Antibody Fv mutants against ubiquitin-related modifier 1

Ubiquitin-related modifier 1, here from a fungus, presents a chemically mixed site. Hydrophobic side chains on its strands lie beside charged residues, and the chain ends in a glycine-tipped tail that offers much backbone and little bulk. A binder has to cover this surface while compensating any polar group it takes out of water.

Target sequence: MTDSIPIAVEFTGGLELLFSNQRKHQVALPASNPEGTPSTVGYLVKWLCENLIKDPRKEMFVLDDSVRPGILVLINDADWELEGEEKYELQANDEIVFVSTLHGG

Starting Fv: VH: QVQLQQSGPRLVRPSQTLSLTCAISGDSISGRLAVWSWIRQSPSRGLEWLGRTLKGSSWVNDYAVSVKSRITVNPDTSRNQFTLQLNSVTPEDTALYYCARTELILSEGELILSYWGQGTLVTVSS VL: QSALTQPASVSGSPGQSITISCTGTSSNIGRFDYVSWYQQHPDKAPKVLLYEVSKRASGVSSRFSGSKSGNTASLTISGLQAEDQADYHCSSQDLDYGKVFGGGTKLTVL

All structures and binding outcomes here are computed, not measured. Numbering is sequential along each chain and follows no antibody scheme. Each mutant is built on and compared with the current lead, initially the starting Fv.

Quick pass on heavy-chain Ser57→Phe: it seems to hurt predicted binding. This CDR-H2 serine only grazes target Pro69, and the mutant cannot be placed reliably on the target. A bulky ring may fit poorly here, but the contacts do not establish a cause. Ser57 stays.

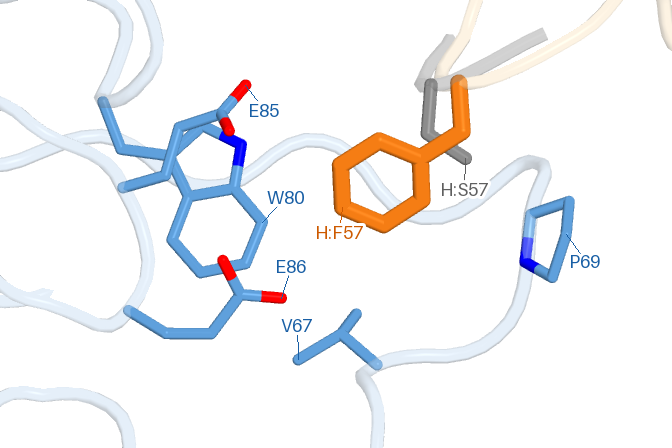
Heavy-chain Ser57→Phe, with the old side chain in gray, the new one in orange, and target Val67, Pro69, Trp80, Glu85 and Glu86 in blue. Dashes in these pictures mark polar contacts in a single prediction; only those that persist from model to model count as bonds in the text.

Heavy-chain Leu33→Lys/Arg52→Met/Ser58→Asp with light-chain Leu95→Lys is predicted to make a looser binder than the current lead. Heavy-chain Arg52, in CDR-H2, hydrogen-bonds to the backbone and side chain of target Thr101, a donor role methionine cannot fill. Light-chain Leu95, in CDR-L3, rests against target His103 and hydrogen-bonds to it through its own backbone. Heavy-chain Leu33 in CDR-H1 brushes target Leu72, Leu74 and Asp79, while Ser58 in CDR-H2 skims target Pro69. The mutant has no dependable pose, and no single mutation can be blamed. None is kept.

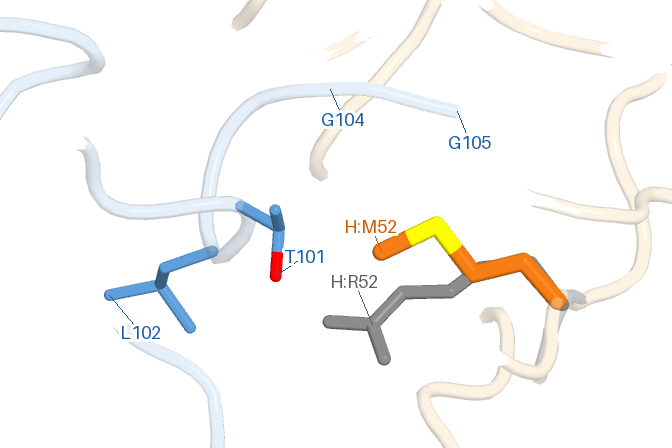
Heavy-chain Arg52→Met laid onto the earlier design's pose, with target Thr101, Leu102, Gly104 and Gly105.

Summary for heavy-chain Val35→His/Leu104→Met with light-chain Gly98→Met/Lys99→Ser: a large predicted setback. In the current lead, heavy-chain Leu104 in CDR-H3 lies against target Val99. The others line the target's tail: heavy-chain Val35 in CDR-H1 just reaches Gly105, and in CDR-L3, light-chain Lys99 rests on that glycine while Gly98 grazes target His103. Larger residues might crowd the tail, though the mutant's placement is too uncertain to tell. The current lead stands.

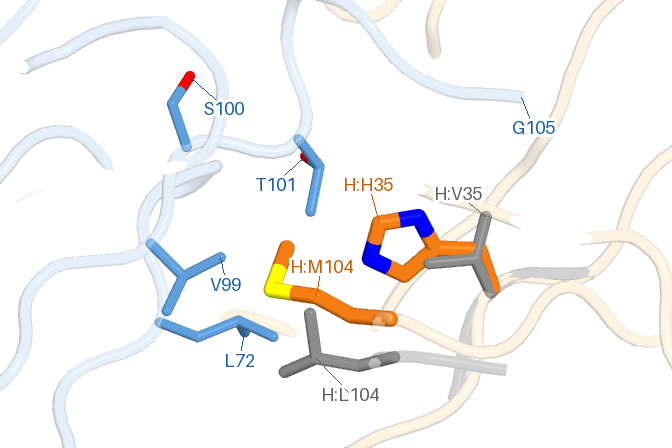
Heavy-chain Val35→His/Leu104→Met laid onto the earlier design's pose, with target Leu72, Val99, Ser100, Thr101 and Gly105.

Predicted binding to the target, given light-chain Leu95→His, drops. The leucine supplies packing and a backbone hydrogen bond at target His103, and no trustworthy pose shows what histidine does instead. Together with the earlier lysine-containing mutant, this suggests that a nonpolar side chain suits the position in the starting Fv. Leucine is retained.

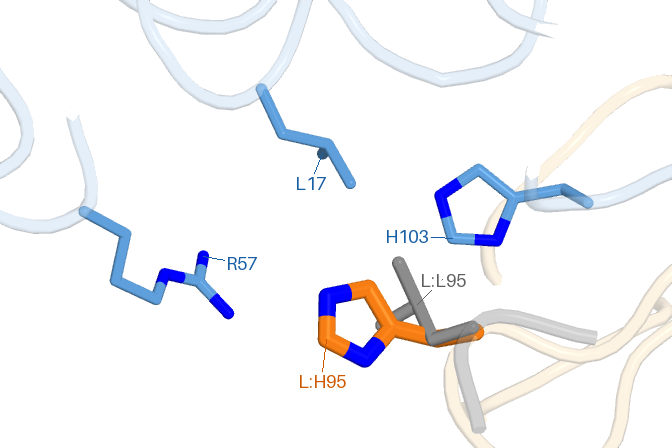
Light-chain Leu95→His laid onto the earlier design's pose, with target Leu17, Arg57 and His103.

Quick pass on heavy-chain Gly109→Arg: it seems to help predicted binding greatly. The CDR-H3 glycine hardly meets target Thr12 and Gly13. Arginine forms salt bridges with target Glu10, Asp77 and Glu95, lies along Glu10 and Val97, and hydrogen-bonds to Thr12 through its own backbone. Its length and positive charge plausibly let it cross the strand surface and reach an acidic cluster. Elsewhere, heavy-chain Leu33 settles against target Leu72, Leu74 and Asp79, while heavy-chain Ser37 and Trp49 release target Gly105 and heavy-chain Leu54 leaves target Thr101. This mutant becomes the current lead.

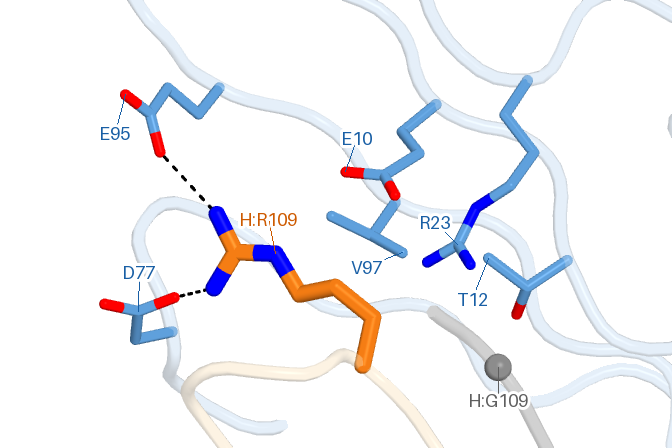
Heavy-chain Gly109→Arg, the old binder laid onto the new pose, with target Glu10, Thr12, Arg23, Asp77, Glu95 and Val97.

Heavy-chain Arg52→Lys is expected to make a far looser binder than the current lead. Arginine hydrogen-bonds to the backbone and side chain of target Thr101, whereas the lysine mutant finds no well-defined placement. Since the charge is preserved, arginine's reach and its flat array of hydrogen-bond donors are probably what matter. Arg52 stays.

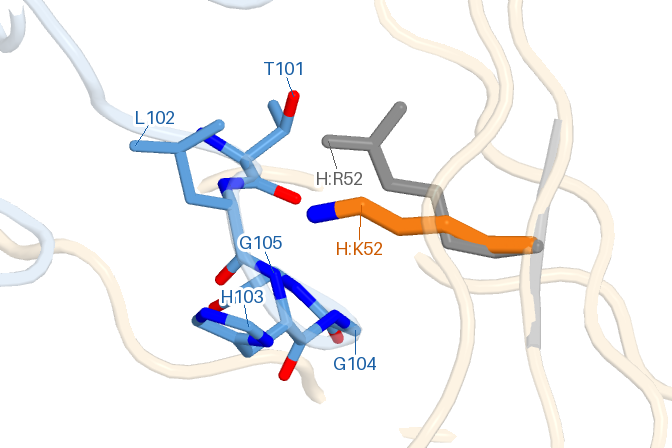
Heavy-chain Arg52→Lys laid onto the earlier design's pose, with target Thr101 through Gly105.

Summary for heavy-chain Arg32→Ile: a large computed setback. This CDR-H1 arginine forms salt bridges with target Asp79, Glu81 and Glu85. Isoleucine touches target Asp79 and Leu82 but offers the acidic patch no countercharge, the likely reason for the loss. Packing elsewhere is both gained and lost, with heavy-chain Leu54 replacing Val35 against target Thr101, for example. The mutation is dropped.

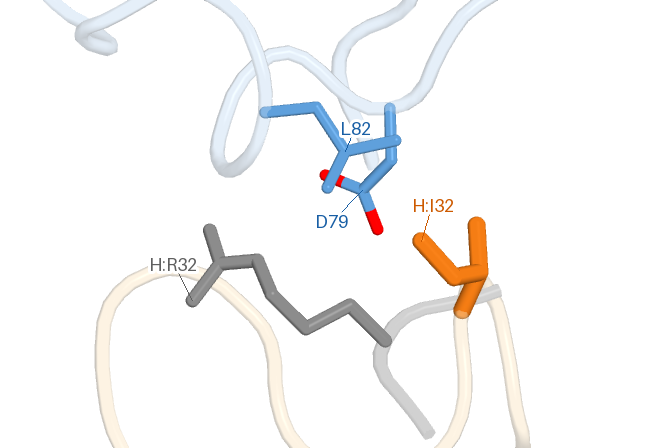
Heavy-chain Arg32→Ile, the old binder laid onto the new pose, with target Asp79 and Leu82.

Modelled binding, given heavy-chain Arg52→Leu, drops sharply. No reliable complex emerges, but a leucine side chain cannot reproduce arginine's hydrogen bonds to target Thr101. As with lysine, the result points to a need for well-placed donors. The current lead is unchanged.

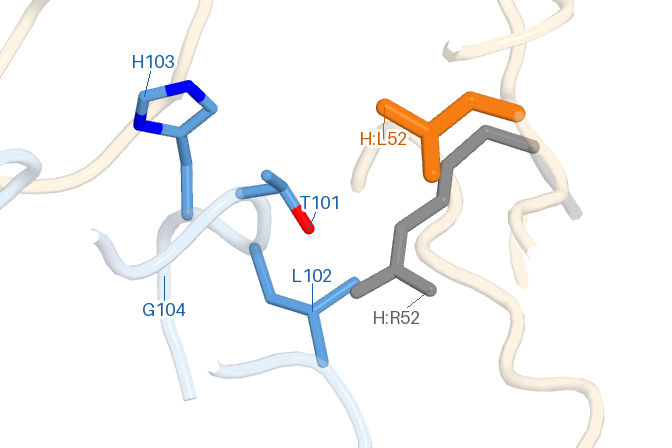
Heavy-chain Arg52→Leu with target Thr101, Leu102, His103 and Gly104.

Quick pass on heavy-chain Arg32→Phe/Arg52→Ile/Leu106→His with light-chain Lys99→Tyr: the set seems to hurt predicted binding. Heavy-chain Phe32 trades the salt bridges for packing against target Leu74, Ala78 and Asp79, and heavy-chain His106 in CDR-H3 loses leucine's contact with target Asp77. Heavy-chain Ile52 and light-chain Tyr99 both lean on target Leu102, giving up hydrogen bonds to Thr101 and the His103 backbone, respectively. The pose shifts, and heavy-chain Ser57 and Asp62 gain hydrogen bonds to target Glu85 and the Gly104 backbone. That rearrangement may cushion the loss of the arginines, but the individual effects cannot be separated. None is carried forward.

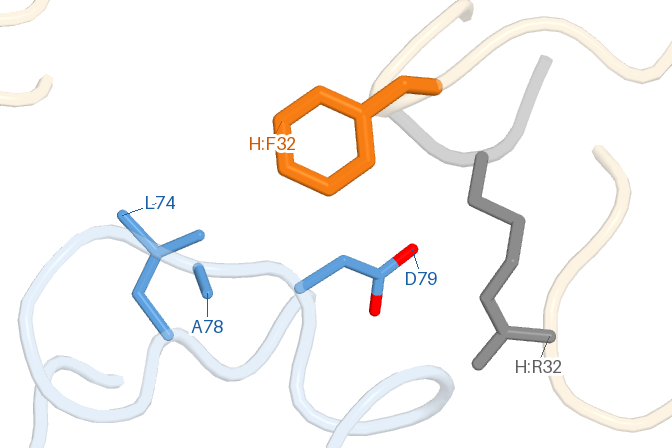
Heavy-chain Arg32→Phe, the old binder laid onto the new pose, with target Leu74, Ala78 and Asp79.

Heavy-chain Leu33→Lys/Val35→Ser/Arg109→Gln with light-chain Leu95→Ile is predicted to make a much looser binder. With no credible pose for the mutant, the explanation rests on the old contacts. Glutamine lacks the charge that heavy-chain Arg109 offers target Glu10, Asp77 and Glu95. Lysine brings a charge near target Leu72 and Leu74, and serine has less surface than valine to set against target Thr101. Light-chain Leu95 by now only skims target Leu17. Several of these mutations could contribute, and all are dropped.

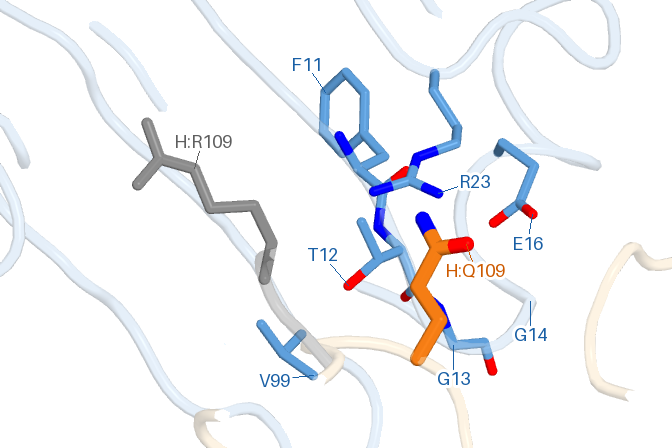
Heavy-chain Arg109→Gln laid onto the earlier design's pose, with target Phe11, Thr12, Gly13, Gly14, Glu16, Arg23 and Val99.

Summary for heavy-chain Gly56→Gln: a predicted improvement. The CDR-H2 glycine makes only glancing contact with target Pro69, while glutamine hydrogen-bonds to the backbone of target Gly70 and Ile71. Its amide apparently reaches polar groups that glycine leaves unused. Meanwhile, heavy-chain Arg32 gains contact with target Leu82 and loses its salt bridge to Glu85. This mutant, which also carries Arg109, becomes the current lead.

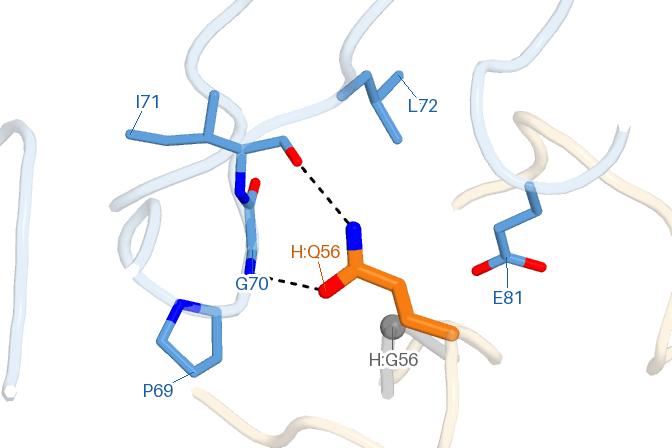
Heavy-chain Gly56→Gln with target Pro69, Gly70, Ile71, Leu72 and Glu81.

Computed binding, given heavy-chain Gly31→Asn/Val35→Ile/Leu104→Trp/Glu110→Ala, rises. Where heavy-chain Leu104 meets target Leu74, tryptophan spreads across Thr12, Leu74, Val97 and Val99. Heavy-chain Ile35 keeps valine's contact with target Thr101 and adds Gly105. Heavy-chain position 31, in CDR-H1, has no lasting contact before or after, and Ala110 in CDR-H3 gives up a faint touch on target Arg23. Heavy-chain Leu33 leaves target Leu72 and Asp79, while light-chain Tyr34 gains a hydrogen bond to target Thr12. Fuller hydrophobic coverage is a reasonable explanation, although no mutation is tested alone. The whole set enters the current lead.

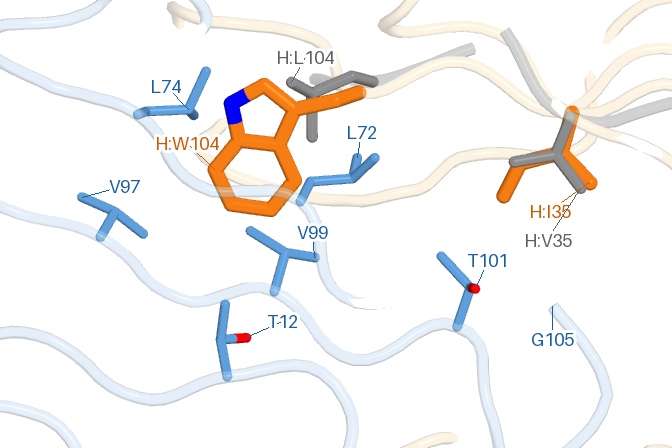
Heavy-chain Val35→Ile/Leu104→Trp with target Thr12, Leu72, Leu74, Val97, Val99, Thr101 and Gly105.

Quick pass on heavy-chain Gln56→Leu/Arg109→Tyr with light-chain Phe32→Leu/Gly98→Gln: the set seems to hurt predicted binding badly. Heavy-chain Leu56 touches target Pro69 and Gly70 without glutamine's hydrogen bonds. Heavy-chain Tyr109 covers target Glu10, Leu74 and Val97 and hydrogen-bonds to Asp77, but the salt bridges to Glu10 and Asp77 are gone. In CDR-L1, light-chain Leu32 keeps target Leu17 and loses Gly14 and His103, while light-chain Gln98 loses glycine's slight contact with the tail. Heavy-chain Trp104 also slips off target Thr12 and Val97. Lost polar pairing and reduced packing may both contribute. The current lead stands.

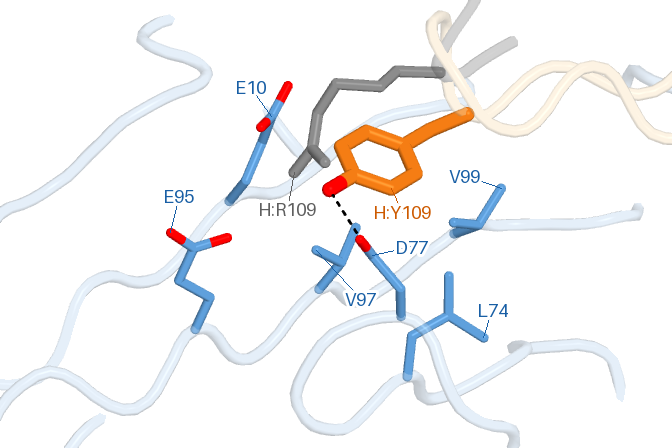
Heavy-chain Arg109→Tyr with target Glu10, Leu74, Asp77, Glu95, Val97 and Val99.

Heavy-chain Arg32→Lys is expected to leave binding about as tight as in the current lead. Lysine still lies against target Asp79 and Glu81 and keeps the salt bridge to Glu81, though those to Asp79 and Glu85 lapse. Set beside the isoleucine result, this suggests that positive charge matters more here than arginine's exact shape. Arg32 is retained.

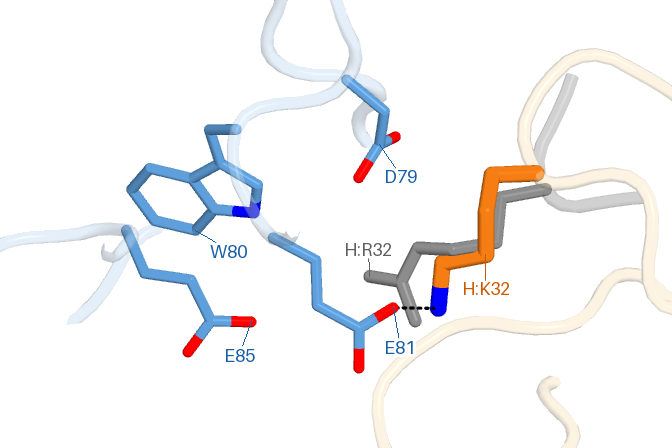
Heavy-chain Arg32→Lys with target Asp79, Trp80, Glu81 and Glu85.

The best design overall carries heavy-chain Gly31→Asn/Val35→Ile/Gly56→Gln/Leu104→Trp/Gly109→Arg/Glu110→Ala and an unchanged light chain. Its interface is modelled with confidence, and it is predicted to bind far better than the starting Fv.

Final Fv: VH: QVQLQQSGPRLVRPSQTLSLTCAISGDSISNRLAIWSWIRQSPSRGLEWLGRTLKQSSWVNDYAVSVKSRITVNPDTSRNQFTLQLNSVTPEDTALYYCARTEWILSERALILSYWGQGTLVTVSS VL: QSALTQPASVSGSPGQSITISCTGTSSNIGRFDYVSWYQQHPDKAPKVLLYEVSKRASGVSSRFSGSKSGNTASLTISGLQAEDQADYHCSSQDLDYGKVFGGGTKLTVL

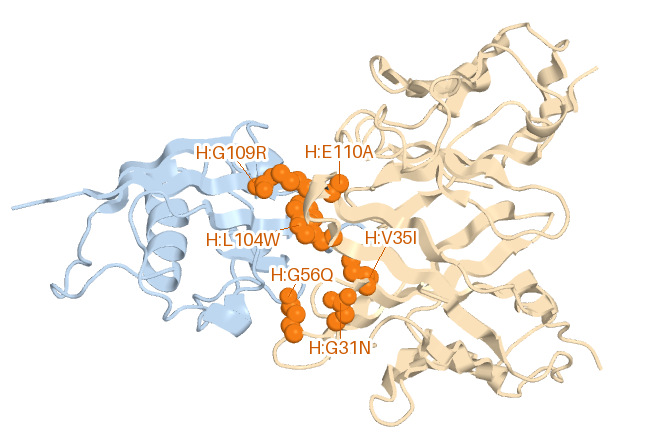
The whole final complex, with the target in pale blue, the binder in pale orange, and side chains that differ from the start as orange spheres.

The predictions favor positive charge opposite the target's acidic patches: arginine at heavy-chain 109 for target Glu10 and Asp77, and arginine or lysine at heavy-chain 32 for the patch around target Glu81. They also favor side chains that hydrogen-bond to target backbone, namely heavy-chain Arg52 at target Thr101 and heavy-chain Gln56 at target Gly70 and Ile71.

Nonpolar coverage appears to come from heavy-chain Trp104 over target Leu74, Val97 and Val99, heavy-chain Ile35 at the tail, and light-chain Phe32 against target Leu17 and His103, though these preferences rest on combined mutations. The predictions argue against making the charged or hydrogen-bonding positions hydrophobic, against phenylalanine at heavy-chain 57 or histidine at light-chain 95, and against replacing heavy-chain Arg52, even with lysine.